Substitutions in a minibinder against Actinomycetes flavodoxin

Target, flavodoxin from Actinomycetes: MNTLVIYESMYGNTRLIAEAIARGLQHSGTVDVVPASHARECDIATYALLVVGGPTHVHGMSRLRTRDAAIVAASRPDSTVHLEAGASSAGLREWLSTLAPSPNGLAAAFDTRIDKSPFLTGRASKVIARKLRRVHLDIVAPPESFLVDAESNLKAHEVERAEQWGQSLAAKAAQLSTN

Starting binder: GGDYSPSFFDRLRKLNEEDLEDFIKYNGAFVYDYTLDKKDGLAYDDPEEEKQWRFARASVKLAKRLLAEVRRNK

The predicted pose of the binder on its target:
């Protein structure tokens, strides 16, 4: 089983989670991990499973204004965060809008978000999953969140939990694949 | 997700002062930014996000009334 993991990351946390998920998936086949800024170079139809994730920007994926704000925040002299390569490029929202219908494809969605009630902040993974369903991909697991603290660090054990989630996705996708 | 329901309204009314402030902060910022994106022709063409924006506008208005009520009763 070959898998494509597409991620958007502003400060590195979502990249770390994407890489951990990929380590869990690699037990079951090859995995390509690609940032959203390079996702147009990928043909998703060649993969058995598509995993997509990004940071939660107030009830959804990033938008132009929220990306600009994150870039400005990282540029301050007193900043403790470092901007990811490609953070100024088009994100997941723009890439997802380019996808052609992919019936019989399998997908999963994840996000990173602050450790607050999703009632207050929303979850980008739900919006991602909705857009994946709109192009006829079958979602193999409930959308998942991985938590960061107020200082933009991943909470304890979230990397380990992401690896375990990747292993579970491989098992669910194997059950759903036609042989 | 963003649809009005009796359970959503009940949850909003049960928020404490700090959570009402956070709700208004996050959802108010979303409403403001999305409104500007629409005005500037930068909004994405996604009906579900537009529904969420309309729902957030109503919810923030209610949350502000609830916050004022909580503060009056302290």
């Amino acid at each position: 089983m070959n898998t494509l993991v597409i991620y958007e990351s502003m400060y590195g946390n979502t990249r770390l989670i994407a890489e951990a998920i990929a380590r869990g998936l690699q037990h079951s086949g090859t995995v390509d991990v690609v940032p959203a800024s390079h996702a147009r170079e990928c043909d998703i139809a060649t993969y058995a499973l598509l995993v997509v994730g990004g940071p939660t920007h107030v009830h959804g994926m990033s938008r132009l204004r929220t990306r600009d704000a994150a870039i400005v925040a990282a540029s301050r002299p007193d900043s403790t965060v470092h901007l990811e390569a490609g953070a100024s490029s088009a994100g997941l929202r723009e890439w997802l809008s380019t996808l052609a219908p992919s019936p019989n494809g399998l997908a999963a969605a994840f996000d990173t978000r602050i450790d607050k009630s999703p009632f207050l902040t929303g979850r980008a993974s739900k919006v991602i999953a909705r857009k994946l369903r709109r192009v006829h991909l079958d979602i193999v697991a409930p959308p998942e969140s991985f938590l960061v603290d107020a200082e933009s660090n991943l909470k304890a054990h979230e990397v380990e939990r992401a690896e375990q989630w990747g292993q579970s996705l491989a098992a669910k996708a194997a059950q759903l694949s036609t042989n | 997700g963003g649809d009005y329901s009796p359970s959503f309204f009940d949850r909003l009314r049960k928020l404490n002062e700090e959570d009402l402030e956070d709700f208004i902060k996050y959802n108010g910022a979303f409403v403001y930014d999305y409104t500007l994106d629409k005005k500037d022709g930068l909004a994405y063409d996604d009906p579900e996000e537009e529904k969420q924006w309309r729902f957030a506008r109503a919810s923030v208005k209610l949350a502000k009334r609830l916050l004022a009520e909580v503060r009056r009763n302290k």

All structures and effects on binding described here were computed predictions, not measurements.

1. Binder Leu15 to Ala and Leu42 to Glu were made together in the starting binder, the first template. Both sat in loops, Leu15 against target Phe119 and Leu42 grazing target Leu64. Predicted affinity worsened, and the template stayed. No reliable pose emerged. A smaller hydrophobic surface against Phe119 may have been the cost, but the two substitutions were not separated.

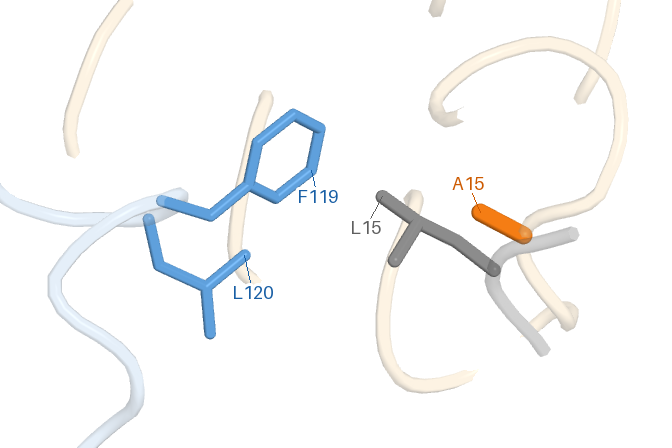
Binder Leu15 to Ala near target Phe119 and Leu120, with the old side chain gray, the new one orange and target residues blue. Only one of the repeated predictions is pictured each time, with dashes for its possible hydrogen bonds; only those that persist from model to model count as bonds in the text.

2. Binder Asp22 to Glu lengthened a helix 2 side chain that formed a salt bridge with target Lys116. The computed change in binding was a decrease, so Asp22 remained. Glu22 kept the bridge and also packed against the lysine, so the contacts did not explain the loss.

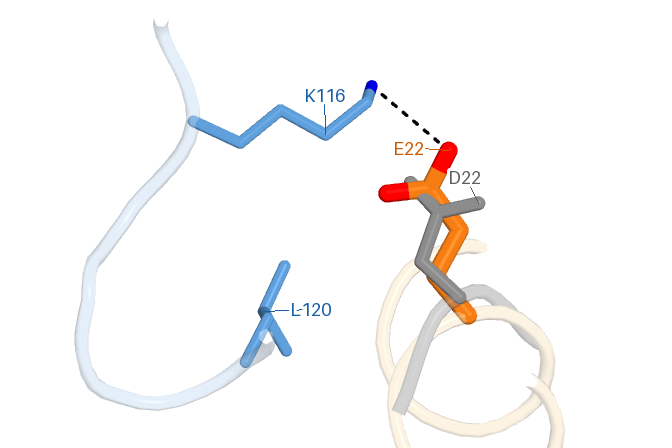
Binder Asp22 to Glu, with target Lys116 and Leu120.

3. Binder Tyr44 to Phe removed the hydroxyl from a loop residue that lay against target Arg63, Arg93 and Glu94 and hydrogen-bonded to Glu94. The design was predicted to perform on par with the template and was not adopted. Phe44 only brushed Arg93, suggesting that the tyrosine's packing and hydrogen bond had brought little net benefit.

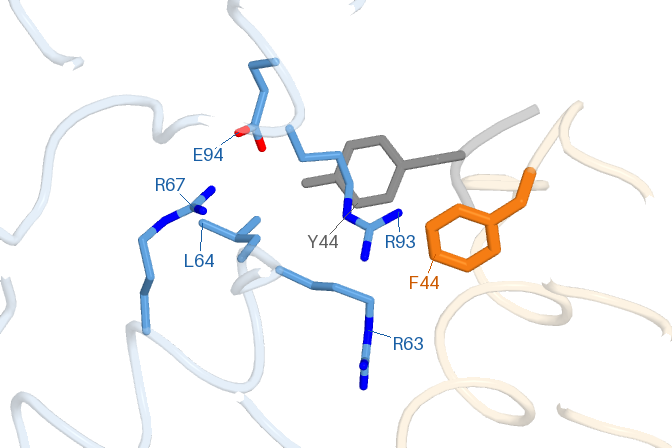
Binder Tyr44 to Phe, with target Arg63, Arg93 and Glu94.

4. Binder Phe8 to Val and Arg11 to Ile changed two helix 1 residues that rested on target Phe119. The modelled consequence for complex formation was a loss, and both were dropped. The binder could not be placed with confidence. Shorter, beta-branched side chains may have covered Phe119 poorly or destabilized the helix, though neither could be blamed individually.

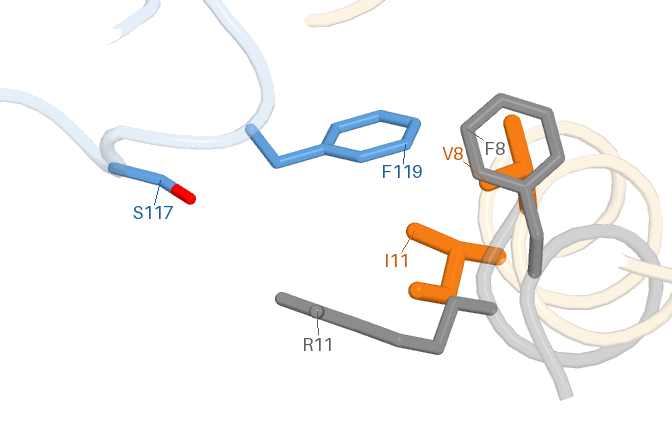
Binder Phe8 to Val and Arg11 to Ile, with target Ser117 and Phe119.

5. Binder Tyr44 to Glu put an acid in place of the loop aromatic that contacted target Arg63, Arg93 and Glu94. It improved predicted binding, and this design became the template. Glu44 formed a salt bridge with target Lys131. Elsewhere, binder Ala29 met target Val58, while binder Tyr26 left target Lys116 and binder Asn27 lost its hydrogen bond to the backbone of target Leu120. Since Phe had made no difference here, the gain probably came from placing negative charge beside a basic patch.

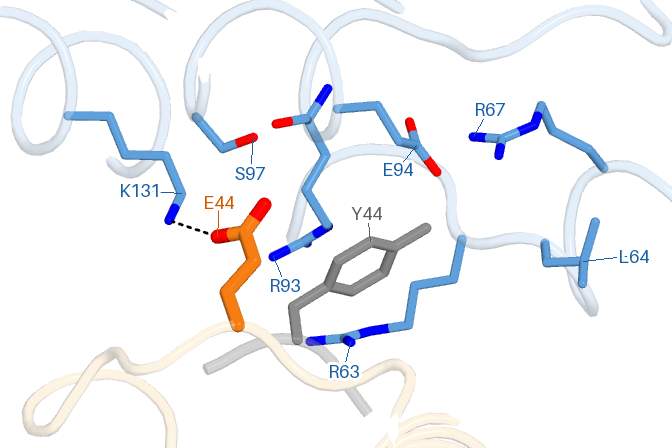
Binder Tyr44 to Glu, with target Arg63, Arg93, Glu94 and Lys131.

6. Binder Leu12 to Phe was paired with Asp45 to Ala. Leu12, in helix 1, touched target Phe119, and the loop residue Asp45 only just reached target Arg134. The binder was expected to hold the target less tightly, and neither substitution was kept. Phe12 still met Phe119, and Ala45 had no stable contact. Binder Tyr26 and Asn27 recovered the contacts lost in design 5, but binder Asp19 and Ala29 parted from target Leu120 and Val58, respectively. Either the larger ring or the lost charge could have been responsible.

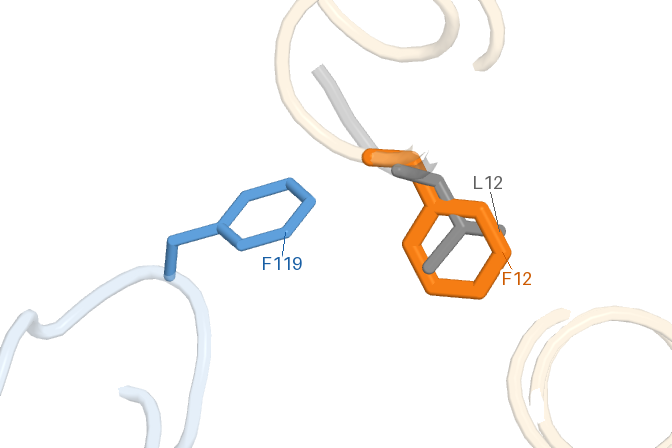
Binder Leu12 to Phe, with target Phe119.

7. Binder Tyr26 to Asn shortened a helix 2 residue seated on target Leu120 and Thr121. Predicted affinity worsened sharply, and Tyr26 was retained. The modelled pose was too uncertain to assign contacts. A small polar amide probably could not replace the ring's broad packing surface.

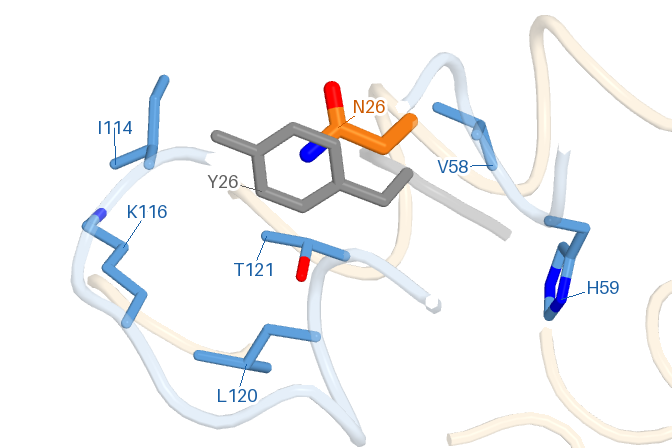
Binder Tyr26 to Asn, with target Ile114, Lys116, Leu120 and Thr121.

8. Binder Gln52 to Leu altered a helix 3 residue in marginal contact with target His59. Computed binding decreased, and the template was unchanged. Leu52 packed against His59, binder Tyr26 and Asn27 regained the contacts lost in design 5, and binder Glu44 bridged to target Arg93, while binder Ala29 left target Val58. The added contacts did not account for the result, although a polar neighbor may suit the histidine better.

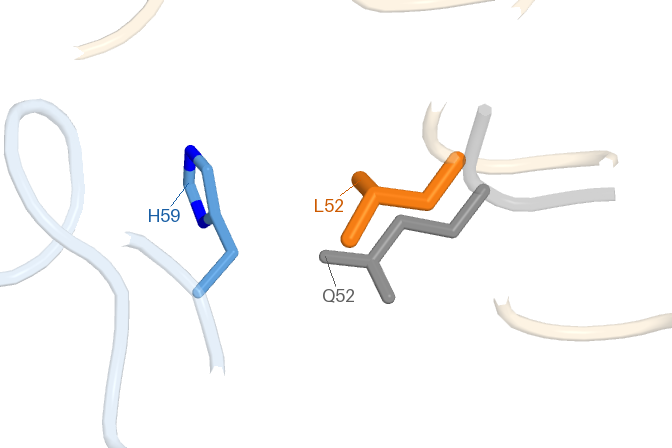
Binder Gln52 to Leu, with target His59.

9. Binder Asn27 to Lys changed a helix 2 residue that lay against target His59 and hydrogen-bonded to it. In the prediction, the design matched the template, which stayed in place. Lys27 preserved both interactions, while binder Tyr26 gained contact with target Lys116 and binder Glu44 paired with target Arg93. The position seemed to tolerate a longer polar side chain that still engaged the histidine.

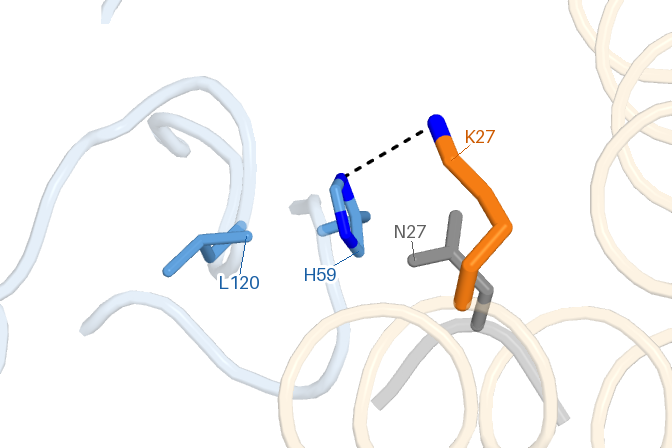
Binder Asn27 to Lys, with target His59 and Leu120.

10. Binder Asp45 to Leu and Glu49 to Arg replaced two acids. Asp45 skimmed target Arg134 from the loop, and Glu49, in helix 3, formed salt bridges with target Arg63 and Arg93. The predicted effect on complex formation was a large loss, and the pair was discarded. No dependable pose was obtained. An arginine facing two target arginines would plausibly be repelled, but a contribution from Leu45 could not be excluded.

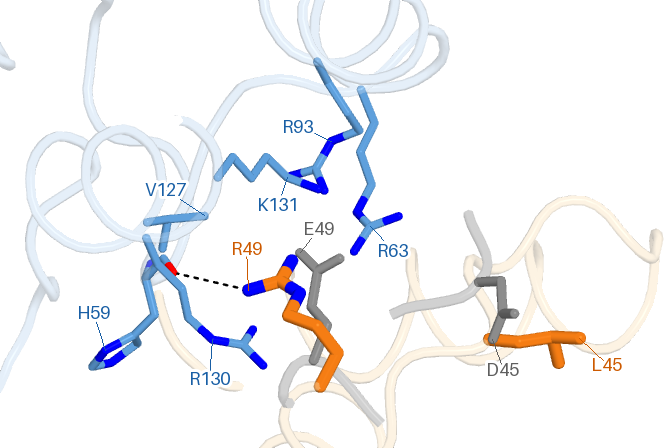
Binder Asp45 to Leu and Glu49 to Arg, with target Arg63, Arg93, Arg130 and Lys131.

11. Binder Asp33 to Tyr enlarged a helix 2 residue that, in this template, made only glancing contact with target Val58, Arg63, Arg65 and Thr66. The substitution strengthened modelled binding and was carried into a new template. Tyr33 lay against Arg65 and Thr66. Its ring probably supplied packing over a surface that the short aspartate had hardly reached.

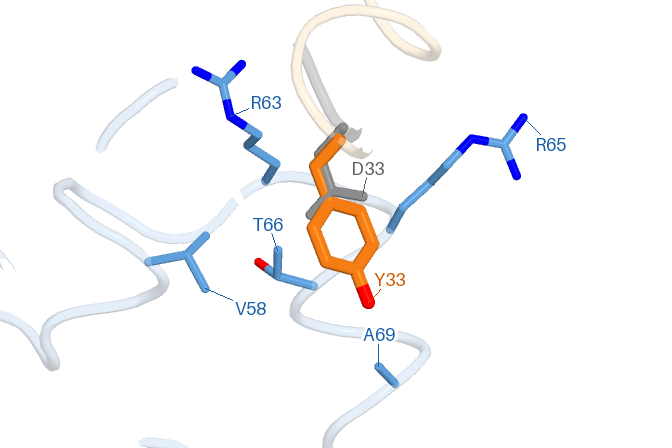
Binder Asp33 to Tyr, with target Val58, Arg63, Arg65 and Thr66.

12. Binder Lys38 to Leu, in helix 2, accompanied Ser59 to Gly, in helix 3. Neither original residue had a persistent target contact. The binder was predicted to bind more tightly, and both substitutions entered the template. The new residues also lacked steady contacts, although binder Phe30 gained packing against target Val58. An indirect effect on how the helices sat was possible, but the contacts gave no direct explanation, and neither substitution could be credited alone.

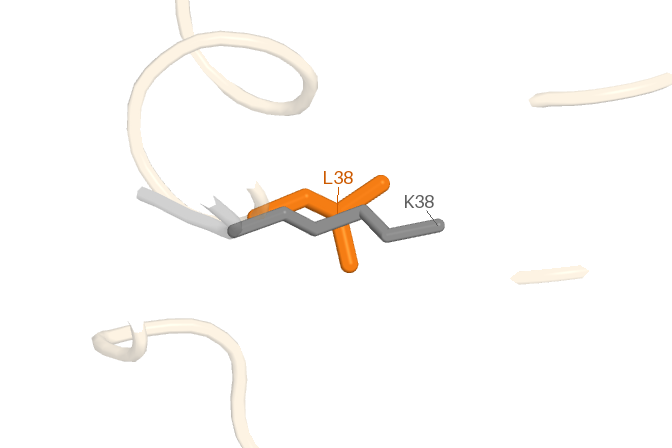
Binder Lys38 to Leu, with no target residue near enough to be drawn.

13. Binder Leu36 to Tyr changed a helix 2 residue that leaned on target Arg65. Predicted affinity was maintained, and the template kept Leu36. Tyr36 also rested on Arg65, but binder Asp37 lost its salt bridge to that arginine, and binder Glu44 lost its packing and bridge with target Arg93. The ring may have offset those losses, or they may have mattered little.

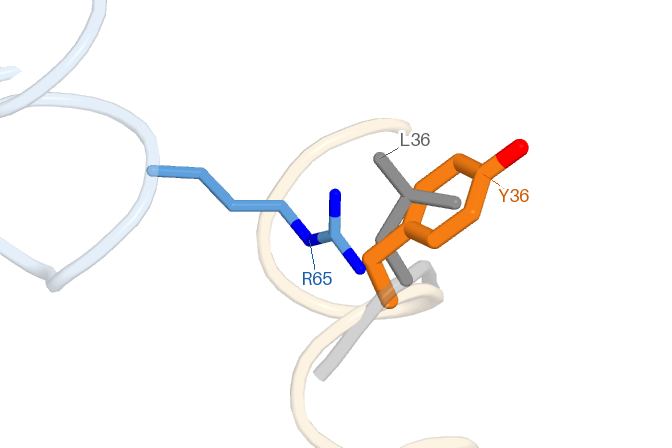
Binder Leu36 to Tyr, with target Arg65.

14. Binder Gly1 to Asp was combined with Leu36 to Asp. The terminal Gly1 lightly touched target Lys126, and Leu36 lay against target Arg65. Computed binding was essentially unchanged, and neither was adopted. Asp1 formed a salt bridge with Lys126. Asp36 packed and paired with Arg65, while binder Asp37 lost its own bridge there, so one acid may simply have taken over from another.

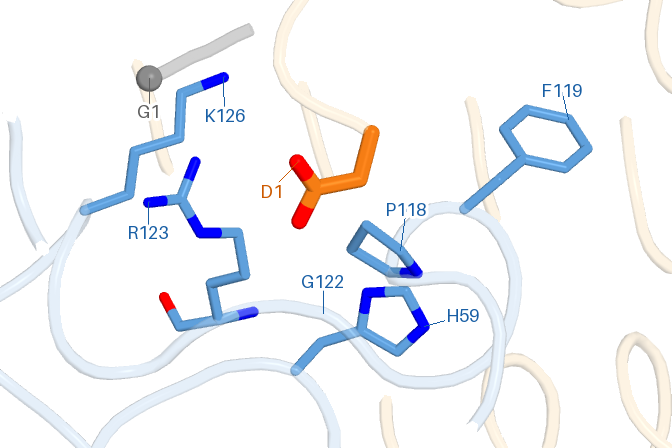
Binder Gly1 to Asp, with the old binder overlaid on the new pose near target Phe119, Arg123 and Lys126.

15. Binder Asn27 to Val and Glu49 to Gln changed, respectively, a hydrogen-bond partner of target His59 and an acid bridging target Arg63 and Arg93. The design was predicted to perform worse than the template and was set aside. Val27 only grazed target His59, Phe119 and Leu120, and Gln49 hydrogen-bonded to Arg63 in place of the salt bridges. Binder Tyr26 also left target Leu120, and binder Ala29 left target Val58. Weaker polar pairing at either substituted position could have caused the decline.

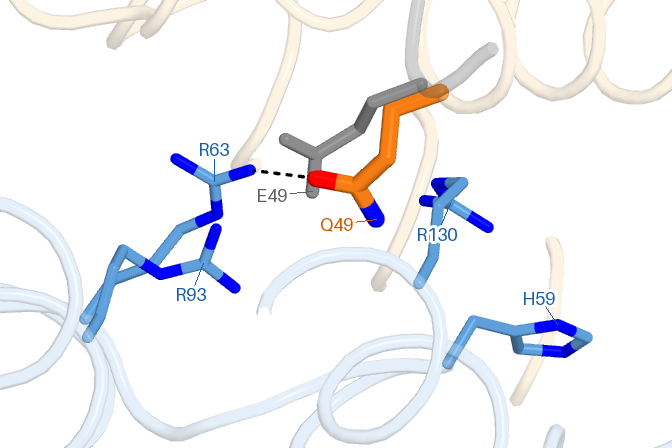
Binder Glu49 to Gln, with target His59, Arg63, Arg93 and Arg130.

16. Binder Gly2 to Ala added a methyl group to a loop residue in faint contact with target Lys126. It had no appreciable effect on predicted binding and was not kept. Ala2 made no lasting target contact, suggesting that this position contributed little.

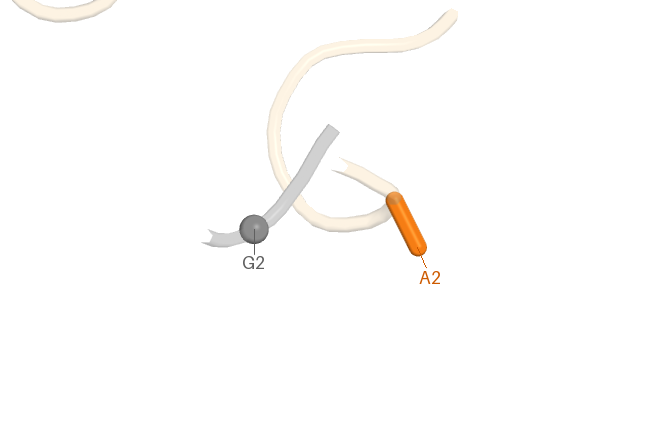
Binder Gly2 to Ala, with the old binder overlaid on the new pose and no target residue near enough to be drawn.

The best overall was design 12, which carried Asp33 to Tyr, Lys38 to Leu, Tyr44 to Glu and Ser59 to Gly. It was predicted to bind far better than the starting binder, and its interface was modelled with confidence.

Final binder: GGDYSPSFFDRLRKLNEEDLEDFIKYNGAFVYYYTLDLKDGLAEDDPEEEKQWRFARAGVKLAKRLLAEVRRNK

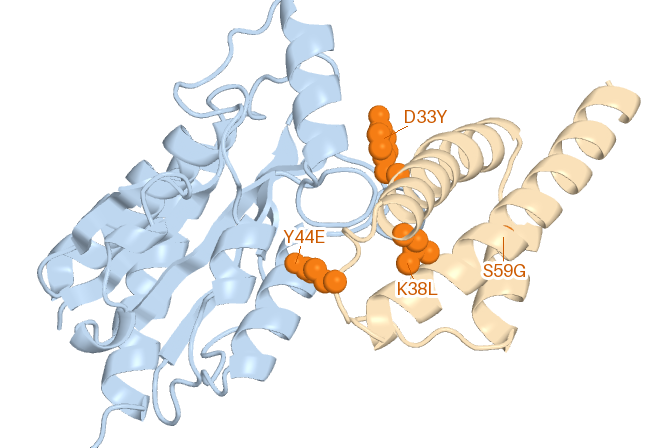
The whole final complex, with the target pale blue, the binder pale orange and side chains that differ from the start as orange spheres.

The predictions favored large packing side chains over the target's hydrophobic patches. Binder Phe8, Arg11, Phe23 and Tyr26 covered the stretch from target Phe119 to Thr121, with the clearest single-substitution evidence for Tyr26. Binder Ala29, Phe30 and Tyr33 gathered around target Val58, and the ring at position 33 extended to target Arg65 and Thr66. Beside target His59, the preference appeared to be for hydrogen-bonding side chains: Asn or Lys at binder position 27, and Gln at 52.

Across the target's basic surface, the predictions mostly favored acids. Binder Asp37, Asp40, Glu44, Asp46 and Glu49 together engaged target Arg63, Arg65, Arg93, Arg130, Lys131 and Arg134, and Asp was preferred to Glu at binder position 22, opposite target Lys116. Extra acids at binder positions 1 and 36 brought no joint gain, whereas Leu38 and Gly59 helped as a pair without steady target contact. The substitutions to avoid on this evidence were a small polar residue at binder position 26 and Leu at 52 and, less certainly because they came in pairs, trimming the side chains around target Phe119 or removing or reversing the charge of binder Glu49.